# Designing a minibinder against a SiaC family protein

The target is a SiaC family regulatory phosphoprotein domain-containing protein from Cytophagales.

Target sequence: MENFVIANQRNLTFPQVYLDVDSGKCQIAGNSYMENAPDFYRPILDWITQYIDQYQGELFWDFNLDYYNSCSKKMLIMIVKKLCNYKSSGGNAAIQWYYYPEDQTMLEDVEDLKMFTKISIKTIAHKTGRLALRMPPPNLPNINC

Starting binder: MPKLSKQEYRALSRILAVMIEGADSLEEALEEFREQLKEAGIDDEEIFQKIKEIALKILKERQ

Modelled complex:
Amino acid sequence: MENFVIANQRNLTFPQVYLDVDSGKCQIAGNSYMENAPDFYRPILDWITQYIDQYQGELFWDFNLDYYNSCSKKMLIMIVKKLCNYKSSGGNAAIQWYYYPEDQTMLEDVEDLKMFTKISIKTIAHKTGRLALRMPPPNLPNINC
Amino acid sequence: MPKLSKQEYRALSRILAVMIEGADSLEEALEEFREQLKEAGIDDEEIFQKIKEIALKILKERQ
Repeated sequence: MENFVIANQRNLTFPQVYLDVDSGKCQIAGNSYMENAPDFYRPILDWITQYIDQYQGELFWDFNLDYYNSCSKKMLIMIVKKLCNYKSSGGNAAIQWYYYPEDQTMLEDVEDLKMFTKISIKTIAHKTGRLALRMPPPNLPNINC
Repeated sequence: MPKLSKQEYRALSRILAVMIEGADSLEEALEEFREQLKEAGIDDEEIFQKIKEIALKILKERQ
């Protein structure tokens, strides 16, 4: 299997993605505002399944998101659930989640995930606040996924 | 019988609401959620039904 990389995006609605086969180090970073989140995230979910099936390796996940819409949130939950299921089966999985201190909604979302999955998620507050580089989130409708 | 806190009920109900929206069927989402609760040590039908009730109310209020 190959690394999974989404980089050099001109579309600010899609996050950067780097999933590394050799180390199991995975990152999703930036903004996630797309309307069809399942289409964007399904290959990522498939990559995790294939990685576990082929290697049974360690998975280290780093979430460094500035914004996400409700449809993306559904897919992020699915990723965390896959990692939780892997850990419950004897696998080694760890999650780090960056947040801006002024974004209490994101911190609440992560706390909800911790209660639901019982997987340890290390929350890391950004030292430099997003307020200095303010960009309002796009006004995107909630869509059924 | 252990009780969940108000915060725990809200958190789990928000997660279930998101899972229902992202699933092909309500029944699939509910079964997946129920199994996850059992793995987390919550194997109580009354707790599950209360979370389901709150989650469905959240979804109805979004309409």

Every structure here is computed, and every verdict on binding is drawn from those structures rather than from measurement.

## 1. Q7M

Q: What does Q7M, in the binder's first helix, do?

A: Predicted binding is essentially unchanged. The model cannot place the binder reliably with either glutamine or methionine, so the starting design remains the current lead.

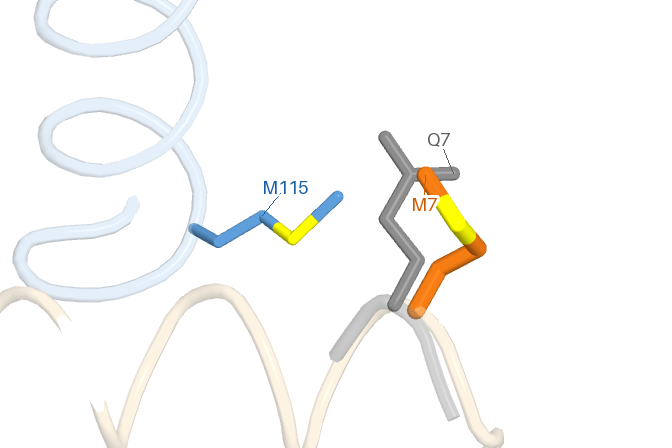
Q7M near target Met115, with the old side chain gray, the new one orange and target residues blue. Each close-up shows one of several predicted models, with close polar atoms joined by dashes; the text goes by what most predictions agree on, which may be fewer bonds.

## 2. A40S

Q: And A40S, in the second helix?

A: This mutant is far more likely to bind, by the model, and becomes the current lead. A definite pose emerges, with Ser40 hydrogen-bonding to the backbone of target Phe116 and resting against Lys118. The hydroxyl, which alanine lacks, may help settle the binder.

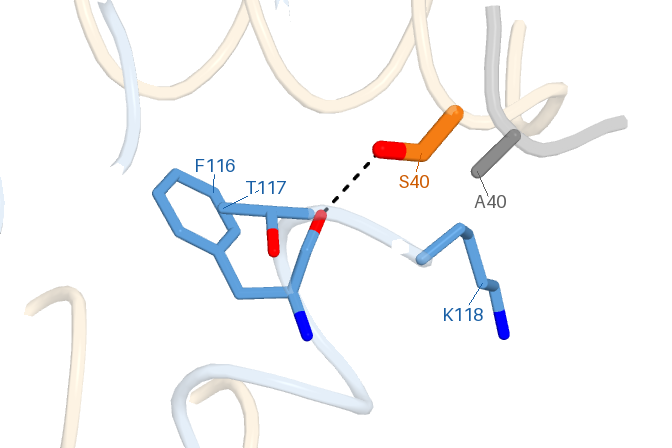
A40S with target Phe116, Thr117 and Lys118.

## 3. L12I

Q: Does L12I, swapping isomers in helix 1, matter?

A: It is predicted to be harmful and is dropped. Leucine touches target Met115 and Phe116, whereas isoleucine reaches only Phe116. Ser40 also loses its hydrogen bond, suggesting that branching nearer the backbone shifts the fit in this design.

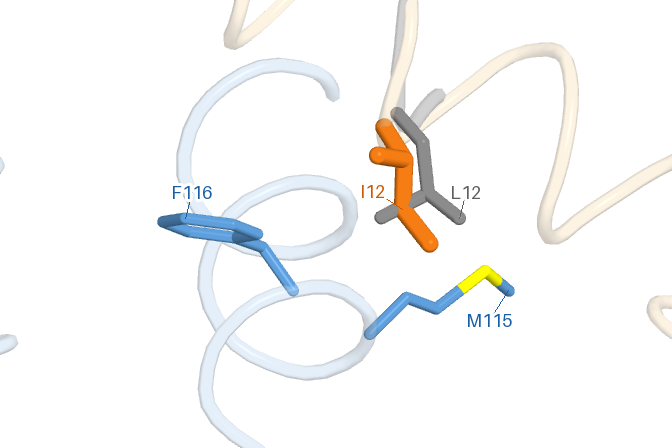
L12I with target Met115 and Phe116.

## 4. A11R and R14M

Q: What follows from A11R and R14M, both in helix 1?

A: Predicted binding is greatly reduced, and both are discarded. Ala11 had fitted against target Asp112 and Met115, while Arg14 formed salt bridges with Glu108 and Asp112. The binder now adopts another pose, with Arg11 at target Tyr100 and Glu102, and Met14 at Asn31, Tyr33 and Tyr67. Crowding, lost charge pairing or both could be responsible.

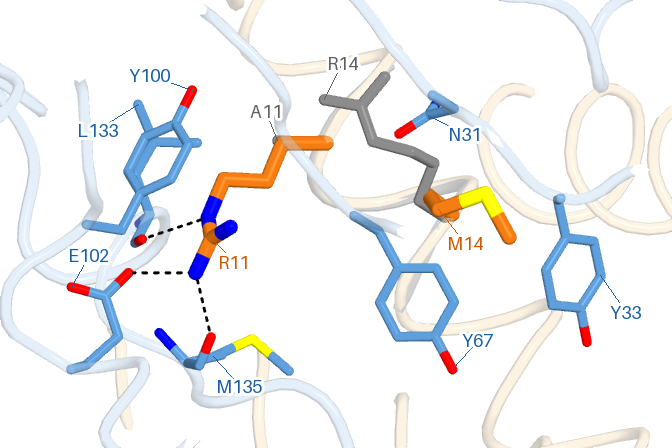
A11R and R14M, with the old binder laid onto the new pose near target Tyr33, Tyr67, Tyr100 and Glu102.

## 5. I15L and E32L

Q: How do I15L and E32L, one per helix, fare?

A: The mutant is much less likely to bind, by the model, and is set aside. No dependable pose remains. Ile15 had nestled among target Ile77, Asp112, Leu113 and Phe116, while Glu32 only grazed the target. Ile15's shape may be crucial, though the substitutions are not tested separately.

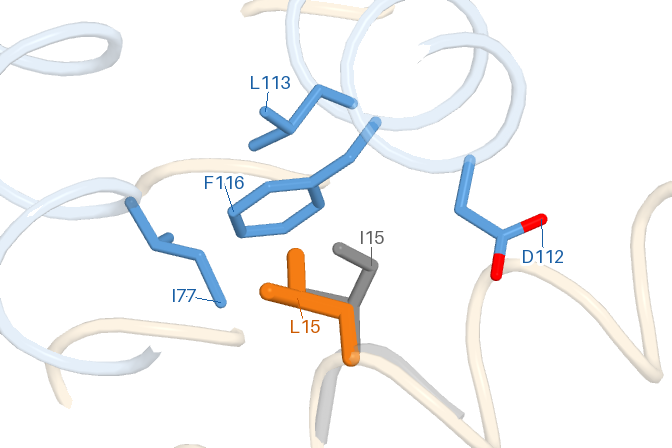
I15L laid onto the earlier pose, with target Ile77, Asp112, Leu113 and Phe116.

## 6. F33L and Q36M

Q: What about F33L with Q36M, in helix 2?

A: The pair is predicted to be very harmful and is not kept. Met36 preserves glutamine's contacts with target Lys81 and Phe116, but Leu33 loses the contact its aromatic predecessor made with Phe116. Binder Met19 and Ser40 also let go of that residue.

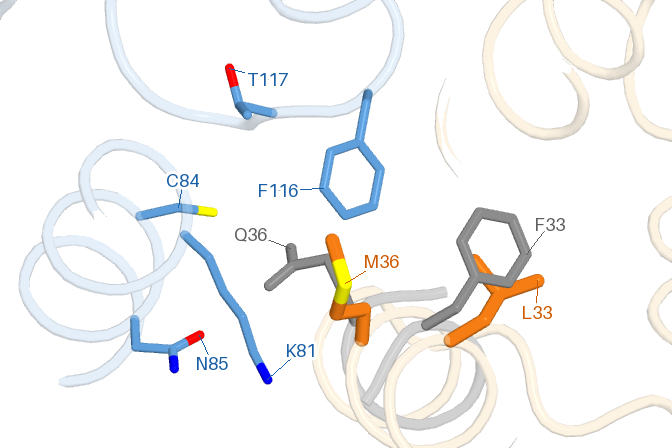
F33L and Q36M with target Lys81, Asn85 and Phe116.

## 7. A29G and Q36M

Q: What if Q36M comes with A29G, also in helix 2?

A: Predicted binding is improved, making this the current lead. Position 29 has no lasting target contact before or after, and Met36 again lies against target Lys81 and Phe116. Binder Glu8 and Glu28 gain salt bridges to target Lys118 and Lys74, respectively.

The comparison casts suspicion on F33L in mutant 6. Yet Phe33 loses its Phe116 contact here too, so that loss alone cannot explain the earlier result.

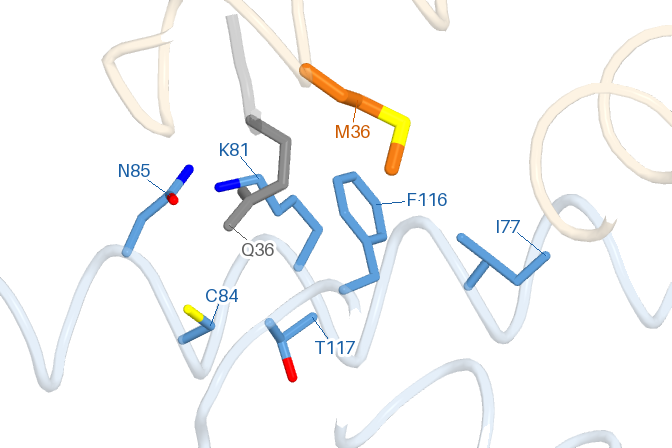
Q36M with target Ile77, Lys81 and Phe116.

## 8. E21R and E39K

Q: What do two charge reversals, E21R and E39K, bring?

A: Predicted binding is reduced, so the current lead stands. Arg21, in helix 1, meets target Ser70 more fully than glutamate did, but Lys39, in helix 2, gives up a hydrogen bond to target Asn85. Added positive charge may also suit this lysine-rich surface poorly.

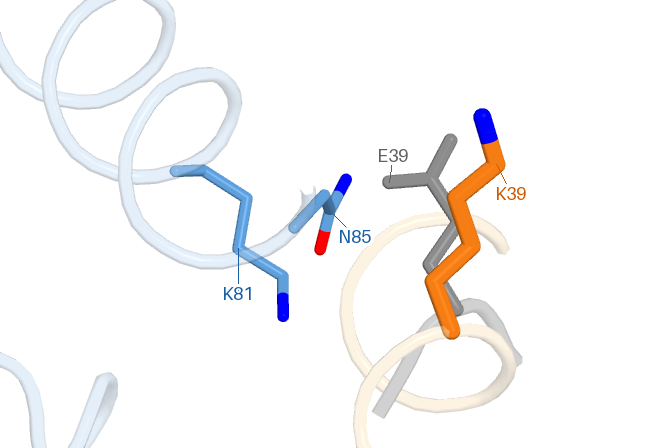
E39K with target Lys81 and Asn85.

## 9. L12I and D24E

Q: How does L12I behave alongside D24E, in the loop between the helices?

A: Together they are predicted to be helpful, and the mutant becomes the current lead. Position 12 touches target Phe116 with either side chain, and neither acid at 24 holds a target contact. Binder Ala23 now reaches target Lys74, and Phe33 returns to Phe116.

Leu12 had already lost its Met115 contact, so isoleucine may cost less than in mutant 3. Neither substitution can be credited alone.

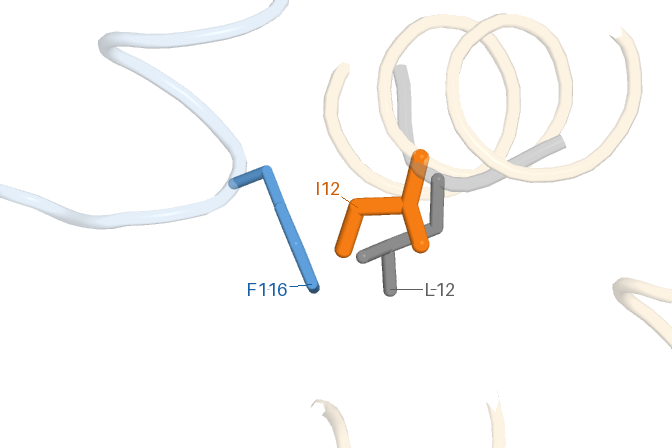
L12I with target Phe116.

## 10. M19E and E24I

Q: What happens with M19E in helix 1 and E24I in the loop?

A: Predicted binding is sharply reduced, and neither is retained. Met19 had spanned target Lys74, Ile77 and Met78; glutamate keeps only Lys74, which binder Ala23 and Glu28 both release. Position 24 stays clear of the target, so placing a charge against a hydrophobic patch is the likelier cause.

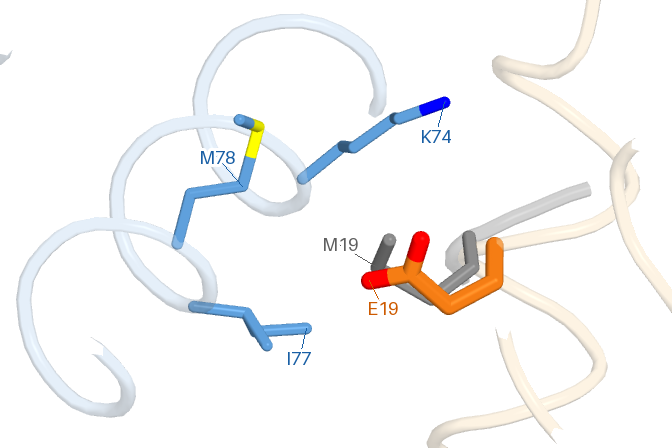
M19E with target Lys74, Ile77 and Met78.

## 11. A23G and E24K

Q: How does the loop respond to A23G and E24K?

A: The pair is predicted to be harmless, without displacing the current lead. Lacking alanine's methyl group, Gly23 merely brushes target Lys74. Lys24, like glutamate, finds no stable partner on the target, which may explain why reversing the charge is tolerated.

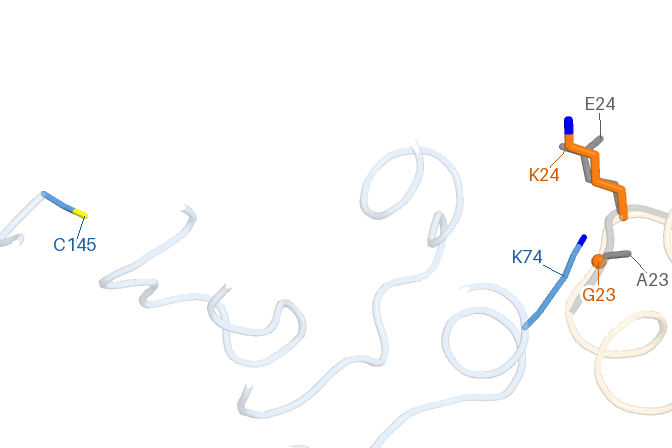
A23G and E24K with target Lys74 and Cys145.

## 12. R14K and I15P

Q: And the helix 1 neighbors R14K and I15P?

A: By the model, this mutant is far less likely to bind, and it is dropped. Lys14 preserves the salt bridge to target Asp112, but Pro15 retains only Phe116, losing Ile77, Asp112 and Leu113. Proline is the stronger suspect, since it fills less space and disrupts helical hydrogen bonding.

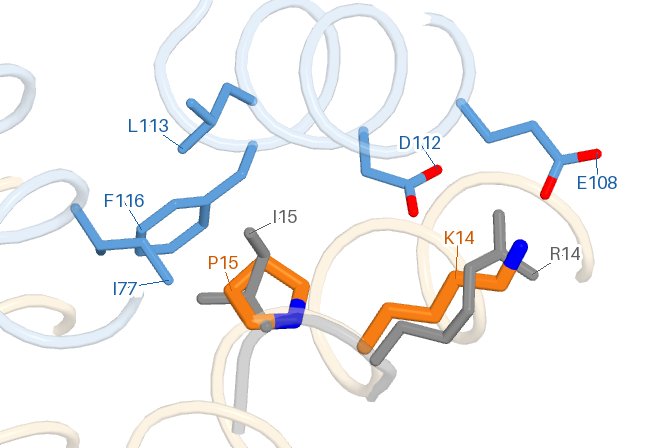
R14K and I15P with target Ile77, Asp112, Leu113 and Phe116.

## 13. A23Q and E32V

Q: What comes of A23Q in the loop with E32V in helix 2?

A: Predicted binding is reduced, leaving the current lead in place. Gln23 hardly reaches target Lys74, where alanine sat snugly, and uncharged Val32 cannot keep the salt bridge Glu32 now makes to that lysine. Binder Glu28 loses its bridge too, and new backbone hydrogen bonds apparently fail to compensate.

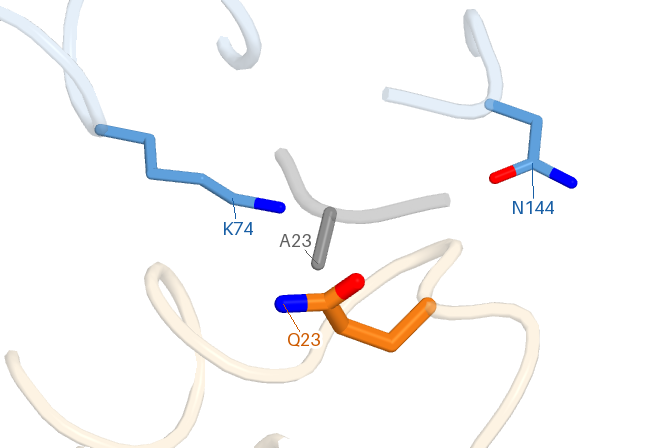
A23Q with target Lys74 and Asn144.

## 14. E8G and G22S

Q: What about E8G and G22S, toward opposite ends of helix 1?

A: They are predicted to be strongly harmful and are discarded. Gly8 forfeits the salt bridge to target Lys118 and most contact with Met115. Ser22 presses on target Lys74, which glycine only skimmed, while binder Ala23 and Glu28 lose hold of it. Either end could account for the decline.

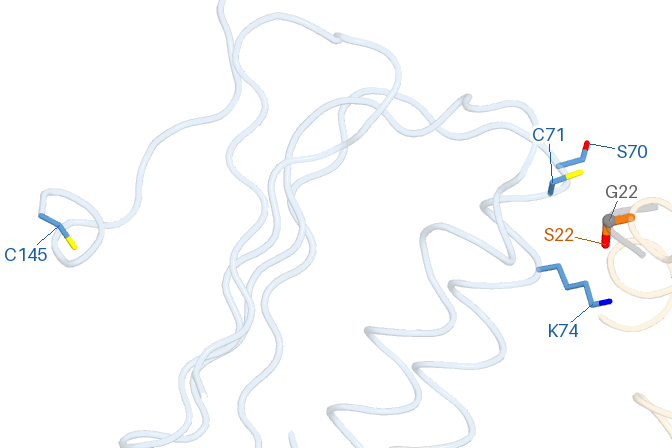
G22S with target Ser70, Cys71, Lys74 and Cys145.

## 15. V18I

Q: Does V18I, adding one carbon in helix 1, make a difference?

A: Predicted binding is about the same, so valine stays. Ile18 keeps target Lys73 and Ile77, although both it and binder Ala23 lose contact with Lys74. The site seems to accept either branched hydrophobic side chain.

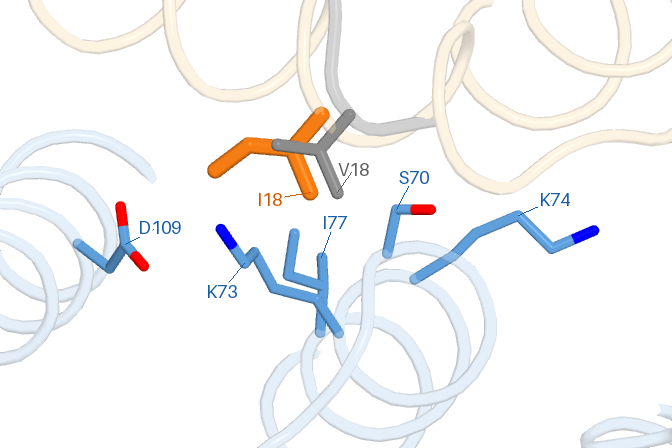
V18I with target Lys73, Lys74 and Ile77.

## 16. M19S and E21L

Q: How do M19S and E21L, late in helix 1, fare?

A: Binding becomes much less likely, by the model, and neither is carried forward. Short, polar Ser19 loses target Ile77 and Met78 and scarcely meets Lys74, while Leu21 loosens the contact with Ser70. As in mutant 10, binder Ala23 and Glu28 release Lys74, suggesting that Met19 supports this whole region.

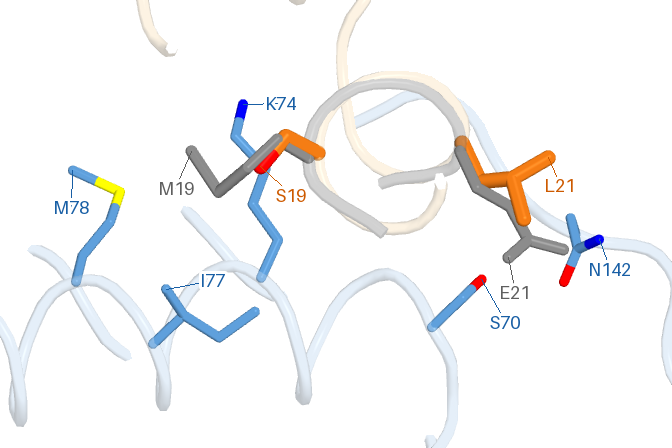
M19S and E21L with target Ser70, Lys74, Ile77 and Met78.

## 17. A23Q and E39D

Q: What if A23Q is paired with E39D, in helix 2?

A: The combination is predicted to be harmful and is not kept. Asp39 retains the charge but appears too short to hydrogen-bond with target Asn85. Gln23 again sits loosely by target Lys74, and Glu28's salt bridge disappears as in mutant 13, so glutamine may share the blame.

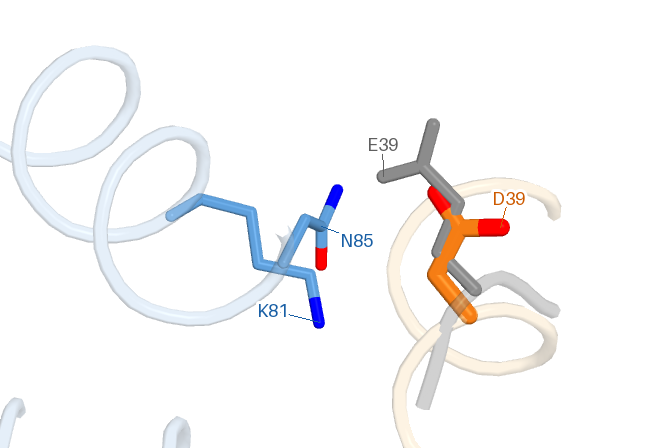
E39D with target Lys81 and Asn85.

## What the target wants

The best design is mutant 9, carrying L12I, D24E, A29G, Q36M and A40S. It has a confidently modelled interface and is predicted to be far more likely to bind than the starting design.

Final binder: MPKLSKQEYRAISRILAVMIEGAESLEEGLEEFREMLKESGIDDEEIFQKIKEIALKILKERQ

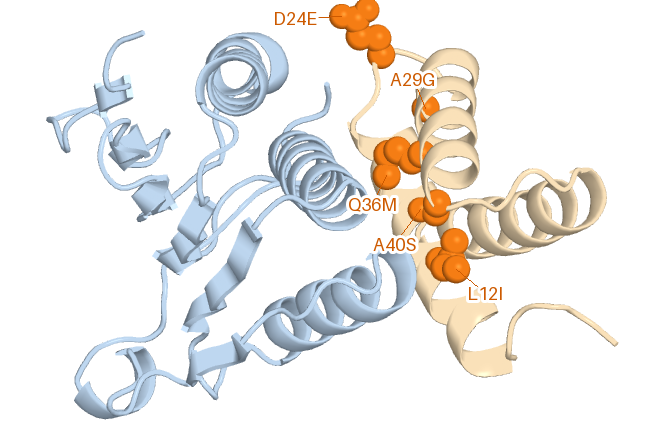
The final complex, with the target pale blue, the binder pale orange and side chains that differ from the start as orange spheres.

The predictions favor a hydrophobic center. Binder Ile15 sits among target Ile77, Leu113 and Phe116, with Met19 covering Ile77 and Met78, and valine or isoleucine at 18 alongside. Binder Ile12, Phe33 and Met36 surround target Phe116, while small Ala11 fits against Asp112 and Met115.

Around that center, they favor complementary charges: binder Arg14 facing target Asp112, Glu8 facing Lys118, and Glu28 and Glu32 facing Lys74. Binder Glu39 has the length to hydrogen-bond with target Asn85. Ser40, the only substitution that helps when tested alone, ends up hydrogen-bonded to target Lys81.

They favor keeping binder positions 22 and 23 small, and disfavor replacing Ile15 or Phe33, putting polar residues at 19, or removing the charged partners. Most of these warnings come from paired substitutions, so they remain inferences about any single position.